# Mutating a helical minibinder against the MRCK beta PH domain

The starting design was a 75-residue minibinder that laid its second and third helices against the PH domain of human serine/threonine-protein kinase MRCK beta.

Target sequence: GTAYKGHVKVPKPTGVKKGWQRAYAVVCDCKLFLYDLPEGKSTQPGVIASQVLDLRDDEFSVSSVLASDVIHATRRDIPCIFRVTASLLGAPSKTSSLLILTENENEKRKWVGILEGLQS

Starting design: NMSPEERLNYYYKRFMKLASIALKLAEGEERKRILLIRNYIIELVNEAESEEDLKEAIDYVEDKIEEIEEILASQ

The predicted pose of the binder on its target:
């Protein structure tokens, strides 16, 4: 079942625009699903995940970030950002690193707590 | 009472001036970071269209002005 889910922000894809975009993240069945949210007023995630990370991967890690390591964020946002590194589902040799910005530090702690609990 | 577009332009001009000064003094990793931030700001500002984009850009540029000011103050 679903371990945790919620609205987050992620960096816009390389080659599109600069900035952060709204997304919906779901941790379920040792996977992290990321869904795009259409621009504008919609709060409904898309039907198909834009990325799926396999959290059973040996290289799965979760961490906080330092301001020196991130260009994309204000310093005020840094305490609300965590990084997830894992292989893309179905492509175990292809590791992805995802920055996730939460609304506040409490939400970050909840996400990180859930994700750290999945590390074996 | 400035519009978001006018505010963004004001902060952008201020950032570019401060960055230019800082780049005359900065070396190594600090210089690389300032150049990366500058390039990111140029793109962010040029791409900002919606009111949400403008507010995000203003917040980001303001934050980086503070960062550059701290760098210059440490000289």
């Amino acid at each position: 079942g679903t371990a945790y889910k919620g609205h987050v922000k992620v960096p816009k894809p390389t080659g599109v625009k600069k900035g952060w975009q709204r997304a919906y993240a779901v941790v379920c069945d040792c996977k992290l699903f990321l869904y795009d949210l259409p621009e504008g007023k919609s709060t409904q995630p898309g039907v198909i995940a834009s990325q799926v990370l396999d959290l059973r991967d040996d290289e799965f890690s979760v961490s906080s970030v330092l301001a020196s390591d991130v260009i994309h964020a204000t310093r005020r946002d840094i305490p609300c950002i965590f990084r997830v590194t894992a292989s893309l589902l179905g492509a175990p040799s292809k590791t992805s690193s995802l920055l996730i910005l939460t609304e506040n530090e409490n939400e970050k702690r909840k996400w990180v707590g859930i994700l750290e609990g999945l590390q074996s | 009472n400035m519009s978001p577009e006018e505010r963004l332009n004001y902060y952008y001009k201020r950032f570019m001036k401060l960055a230019s000064i800082a780049l005359k003094l900065a070396e190594g990793e600090e210089r690389k970071r300032i150049l990366l931030i500058r390039n990111y700001i140029i793109e962010l500002v040029n791409e900002a269209e919606s009111e949400e984009d403008l507010k995000e850009a203003i917040d980001y540029v303001e934050d980086k002005i503070e960062e550059i000011e701290e760098i210059l103050a440490s000289q």

Helix 2 ran from the target's A67–H72 stretch to the loop carrying K17 and K18. Helix 3 touched target W20 and followed the target chain from I71 to R76. Every structure here was predicted, and every binding outcome was inferred from those models, with nothing measured.

## R33Y

Binder R33, on helix 2, hydrogen-bonded to the backbone of target A67 and V70. With tyrosine in its place, the binder was predicted to bind worse. Y33 rested against target I71 but made neither bond. Arginine offers several hydrogen-bond donors on a flexible arm, which a ring probably could not match in this pose.

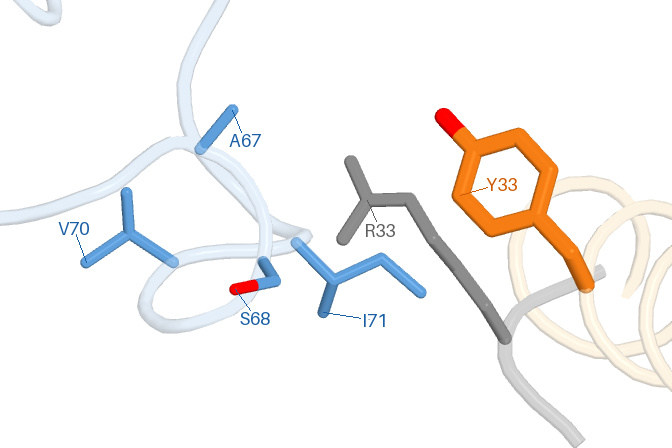
R33Y beside target A67, S68, V70 and I71, with the old side chain gray, the new one orange and target residues blue. The close-ups each come from a single predicted structure, whose polar contacts are dashed; the discussion ignores those that don't recur across predictions.

## P4L

Binder P4 sat in helix 1 without any consistent target contact. Against the current lead, still the starting design, P4L likely tied on predicted binding. The leucine also stayed clear of the target, which probably explains the indifference.

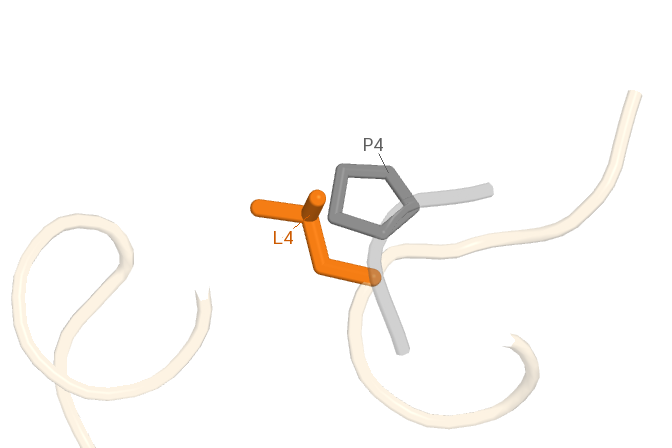
P4L, with no target residue near enough to draw.

## E56V

On helix 3, binder E56 hydrogen-bonded to the backbone of target W20. When valine replaced it, binding was expected to weaken. V56 found no lasting partner, and binder Y40, L44 and Y60 each lost some packing. A short nonpolar side chain cannot accept that hydrogen bond, which may have steadied the surrounding interface.

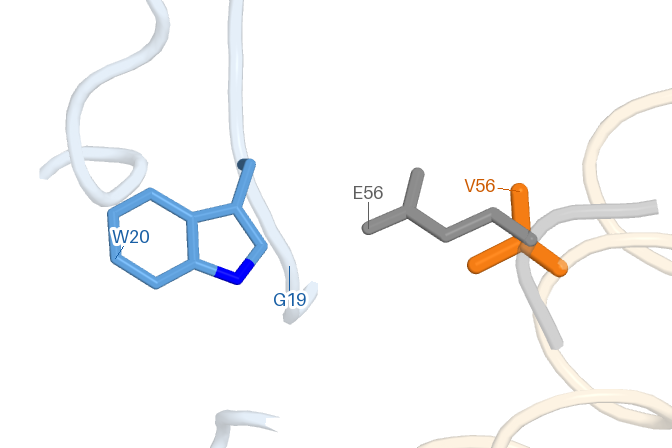
E56V beside target G19 and W20.

## Y40L

Binder Y40, midway along helix 2, lay against target K18, I71 and H72 and hydrogen-bonded to the G19 backbone. With leucine there, modelled binding was worse. L40 kept K18 and H72 but lost I71 and the hydrogen bond, suggesting that tyrosine's reach and hydroxyl helped it span the two target segments.

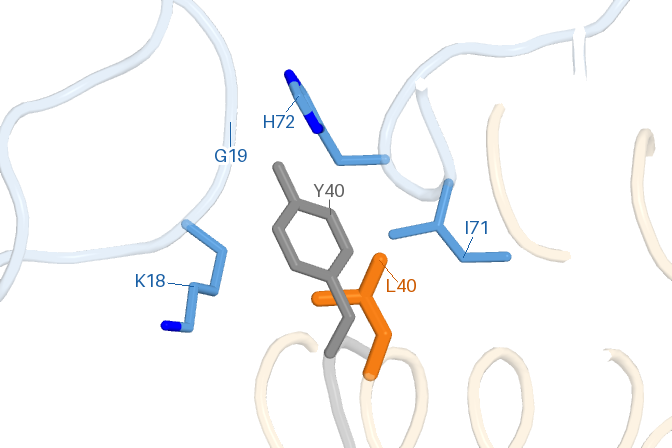
Y40L among target K18, G19, I71 and H72.

## N1Q and I37M

This variant changed the binder's terminal N1, which had no steady partner, and I37 on helix 2, which touched target I71. It likely lost to the current lead on predicted binding. Q1 stayed free and M37 still met I71, so the contacts offered little explanation, and neither mutation could be blamed alone.

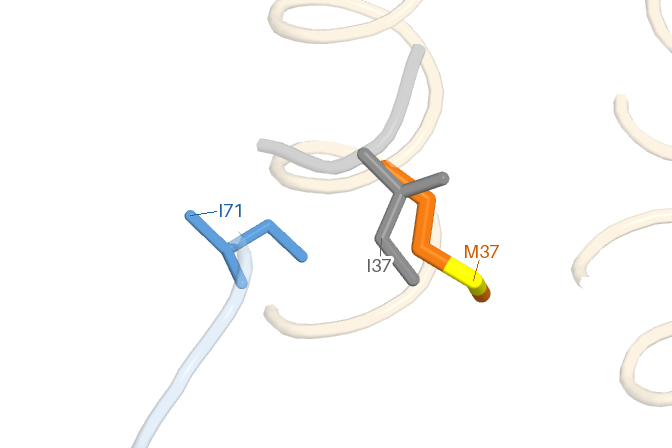
I37M beside target I71.

## E47D

Near the end of helix 2, binder E47 leaned on target K17 and hydrogen-bonded to the K18 backbone. When it was shortened to aspartate, predicted binding strengthened, and this variant became the current lead. D47 made the same contacts, leaving the gain unexplained, although a less flexible acid might hold that loop at a lower cost.

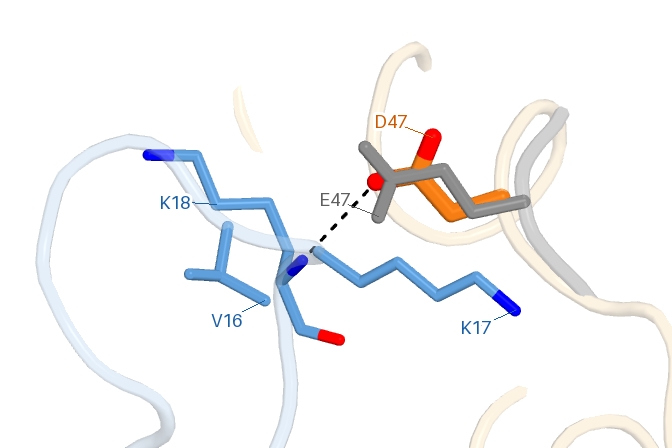
E47D beside target V16, K17 and K18.

## L44D

Binder L44, on helix 2, lay against target K18. With aspartate in place, the binder was predicted to bind far worse. D44 still touched K18 but formed no salt bridge, while binder E43 lost its own bridge to that lysine. Much of a lysine is hydrocarbon, and I suspect this position needed to cover that stem, a poor job for a small acid crowded between two others.

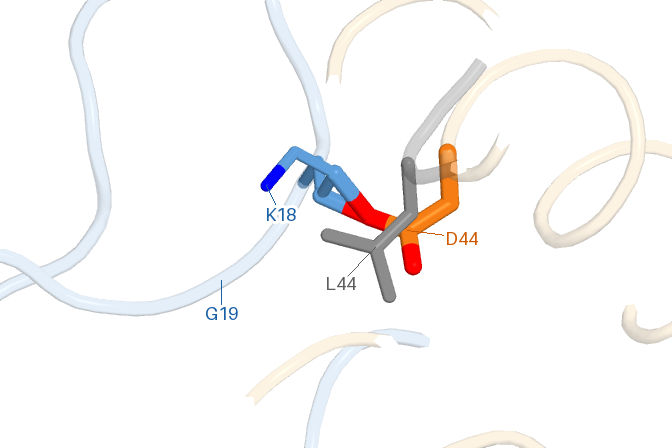
L44D beside target K18 and G19.

## D53E

In the current lead, D53 on helix 3 formed salt bridges with target K12 and K17. D53E likely won on predicted binding and was carried forward with E47D. E53 kept both bridges and also approached the like-charged target E39. Extra reach may have improved the bridge geometry, though the contacts alone did not account for the gain.

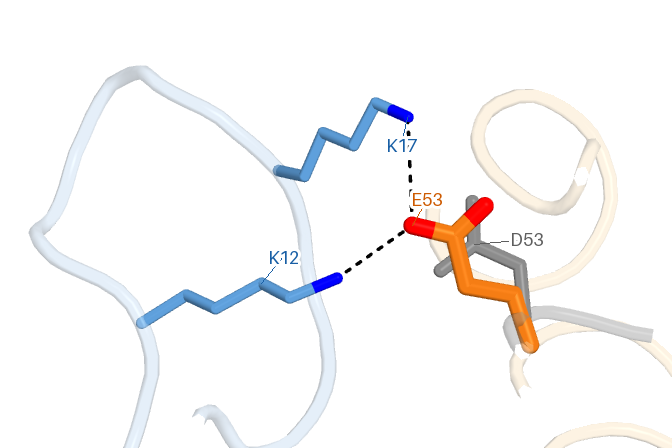
D53E beside target K12 and K17.

## L44Y

Here binder L44, still against target K18, became tyrosine. Binding was expected to persist about unchanged, and leucine was retained. Y44 covered target K18 and G19, but binder D47 lost its bond to the K18 backbone and binder E53 its bridge to target K12. The added packing may have merely offset those losses.

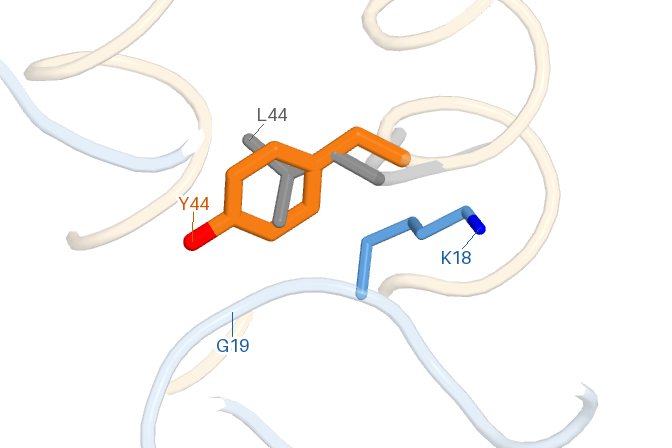
L44Y beside target K18 and G19.

## R33Y on the E47D, D53E background

Binder R33 now hydrogen-bonded to the backbone of target A67, S68 and V70 and touched I71. With tyrosine substituted, modelled binding was far worse. Y33 held no consistent contact, and binder E56 and K64 lost their bonds to the target backbone too. Removing the arginine apparently loosened helix 3's hold as well.

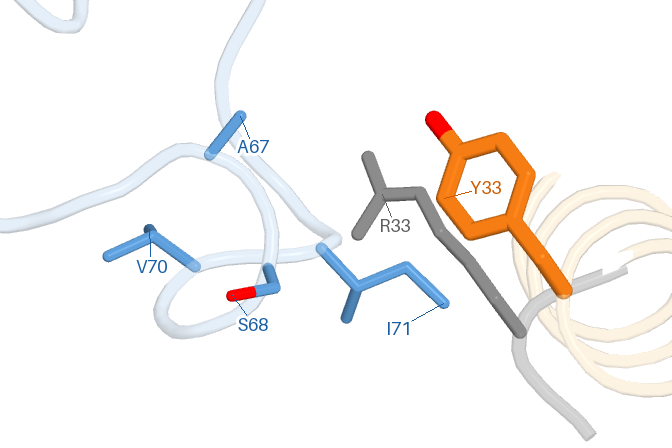
R33Y near target A67, S68, V70 and I71.

## E43D and E69K

Binder E43 on helix 2 touched target K18, while E69 on helix 3 had no regular partner. Together, E43D and E69K slightly beat the current lead on predicted binding, and both were kept. D43 added a salt bridge to K18, while binder E66 lost one to target R75. The new bridge was a plausible contributor, but neither mutation was tested alone.

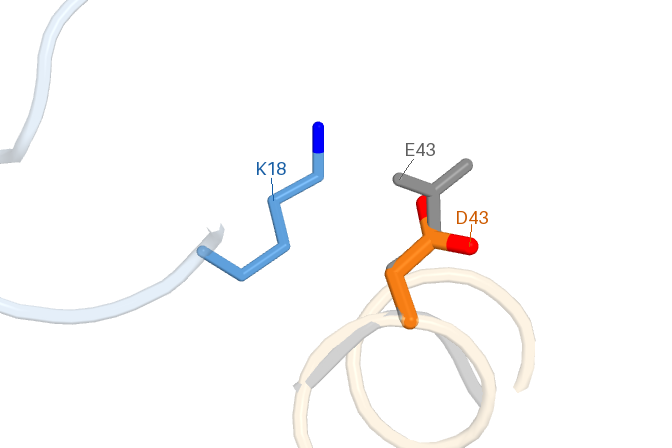
E43D beside target K18.

## Y60S

Binder Y60, on helix 3, lay along target I71, H72, A73 and T74 and hydrogen-bonded to the I71 backbone. When it was cut back to serine, predicted binding weakened sharply. The binder could no longer be placed reliably on the target. Serine keeps a hydroxyl but lacks the ring's reach and surface, which probably anchored this helix.

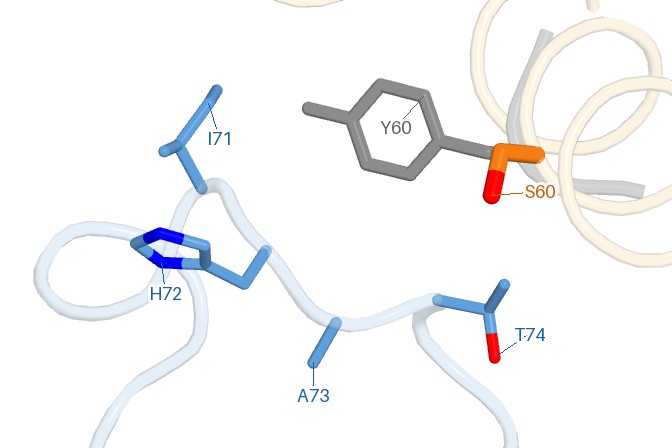
Y60S beside target I71, H72, A73 and T74.

## L44W and E70W

Binder L44 touched target K18, and binder E70, late in helix 3, paired with target R75. With tryptophan at both positions, predicted binding was about the same, and neither was adopted. W44 covered target K18 and G19, W70 lost the salt bridge, and binder D47 let go of the lysine loop. The wider packing and a bridge from binder D59 to target R76 may have compensated.

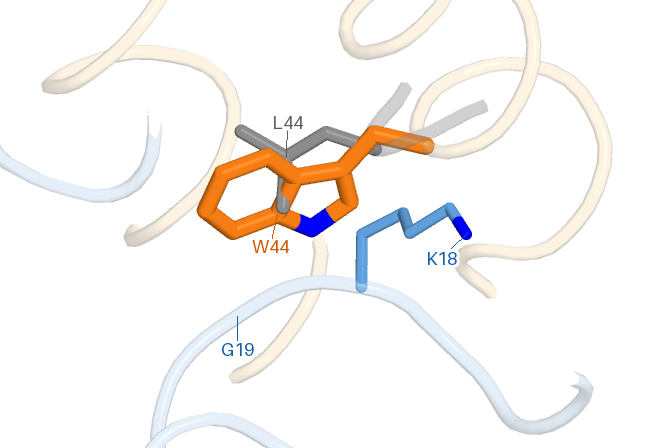
L44W beside target K18 and G19.

## E49W

Binder E49, in the loop between helices 2 and 3, only grazed target K17. E49W likely lost to the current lead on computed binding. W49 made equally little contact, while binder R33 and D47 each lost a bond to the target backbone. The cause was unclear, though removing negative charge near the lysines may have mattered.

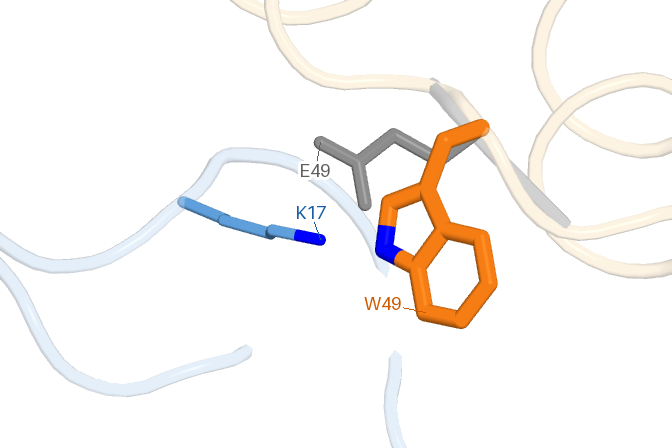
E49W near target K17.

## R33L

Leucine replaced binder R33, which held the backbone of target A67, S68 and V70. Binding was expected to weaken greatly. L33 just brushed target I71, and binder L36, I37 and Y40 all came away from it. Leucine's side chain cannot make hydrogen bonds, and arginine's probably kept this hydrophobic cluster seated.

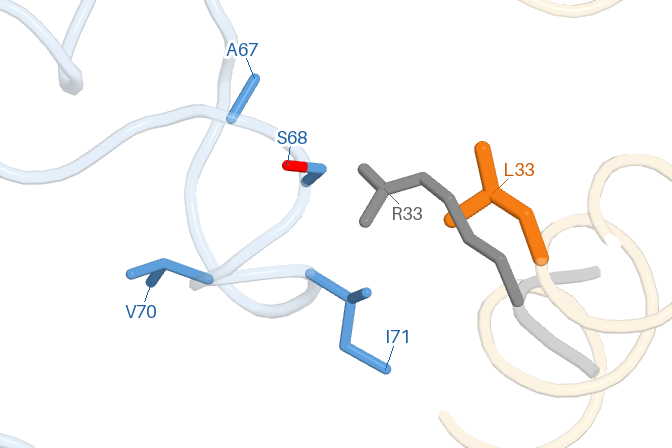
R33L near target A67, S68, V70 and I71.

## D63W and K64M

On helix 3, binder D63 touched target T74 and held R75 by both backbone and charge, while binder K64 hydrogen-bonded to the target A73 backbone. With D63W and K64M in place, modelled binding was far worse. The binder shifted, bringing W63 against target K17, H72 and A73, with M64 scarcely reaching I71. Losing the polar contacts probably cost the helix its register, though the two effects could not be separated.

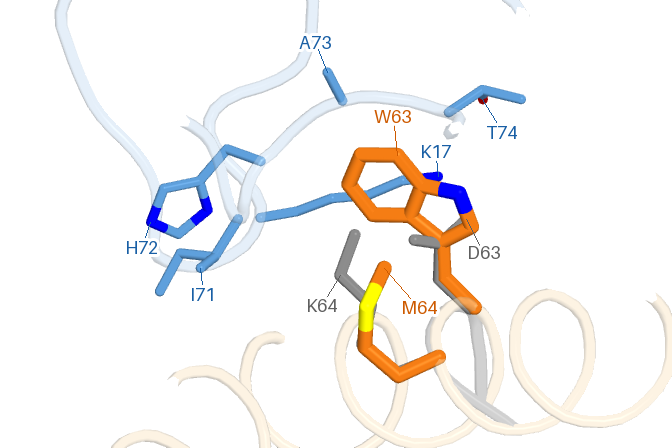
D63W and K64M near target K17 and I71–T74, with the old binder overlaid on the new pose.

## E53W

Binder E53 formed salt bridges with target K12 and K17. Against the current lead, E53W likely lost on predicted binding. W53 spread over target K12, K17, K18 and G19, but both bridges went, as did binder D43's bridge to K18. Charge pairing seemed to matter more here than surface coverage.

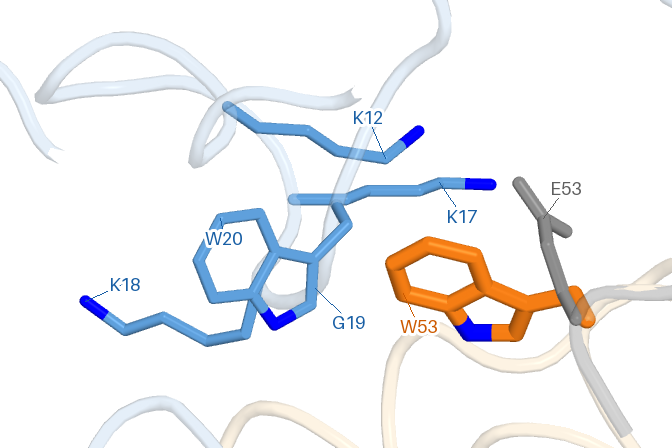
E53W among target K12 and K17–W20.

## R33Y and E67V

Binder R33 bonded to the backbone of target A67, S68 and V70, and binder E67 on helix 3 skimmed target R75. When both were mutated, predicted binding stayed about level, and the current lead stood. The binder moved, setting Y33 against target A67, V70 and I78 and V67 against R75. Binder E29 engaged target L66 and A67, while Y40 left target K18 and G19. This different pose may have made up for the missing arginine, since R33Y alone had hurt earlier leads.

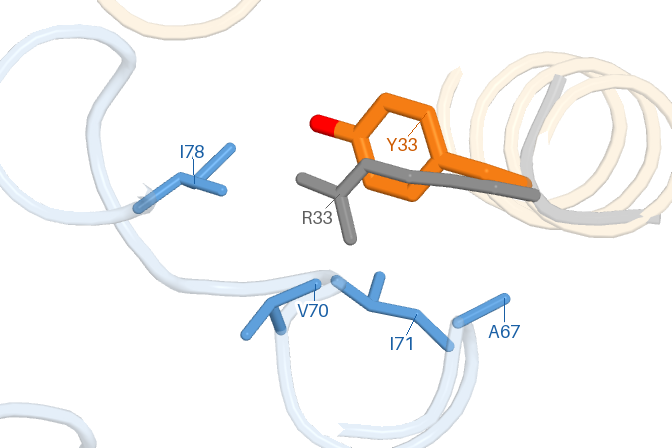
R33Y near target A67, V70, I71 and I78, with the old binder overlaid on the new pose.

## The final design and what the target wants

The best design carried E43D, E47D, D53E and E69K. It was predicted to bind far better than the start, with a confidently modelled interface.

Final design: NMSPEERLNYYYKRFMKLASIALKLAEGEERKRILLIRNYIIDLVNDAESEEELKEAIDYVEDKIEEIKEILASQ

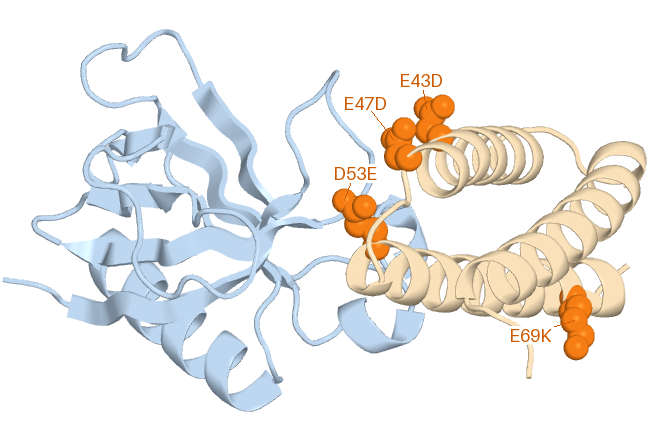
The final complex, target pale blue and binder pale orange, with side chains that differ from the start as orange spheres.

The predictions favored a binder that gripped exposed target backbone and met the target's lysines with acids of suitable length. That meant aspartate at binder position 47, glutamate at 53 and, less certainly, aspartate at 43. In this pose, R33 and E56 supplied backbone hydrogen bonds, and Y40 and Y60 combined such bonds with broad ring packing. Binder L36 and I37 covered target I71, while D63 and K64, tested only together, held the target's A73–R75 stretch.

Binder position 44 suited a hydrophobic or aromatic side chain against target K18, with no predicted gain from going larger than leucine. The models argued against putting aspartate there, shrinking either tyrosine, replacing R33 on its own, or trading the polar contacts at 53, 56 or the 63–64 pair for hydrophobic side chains.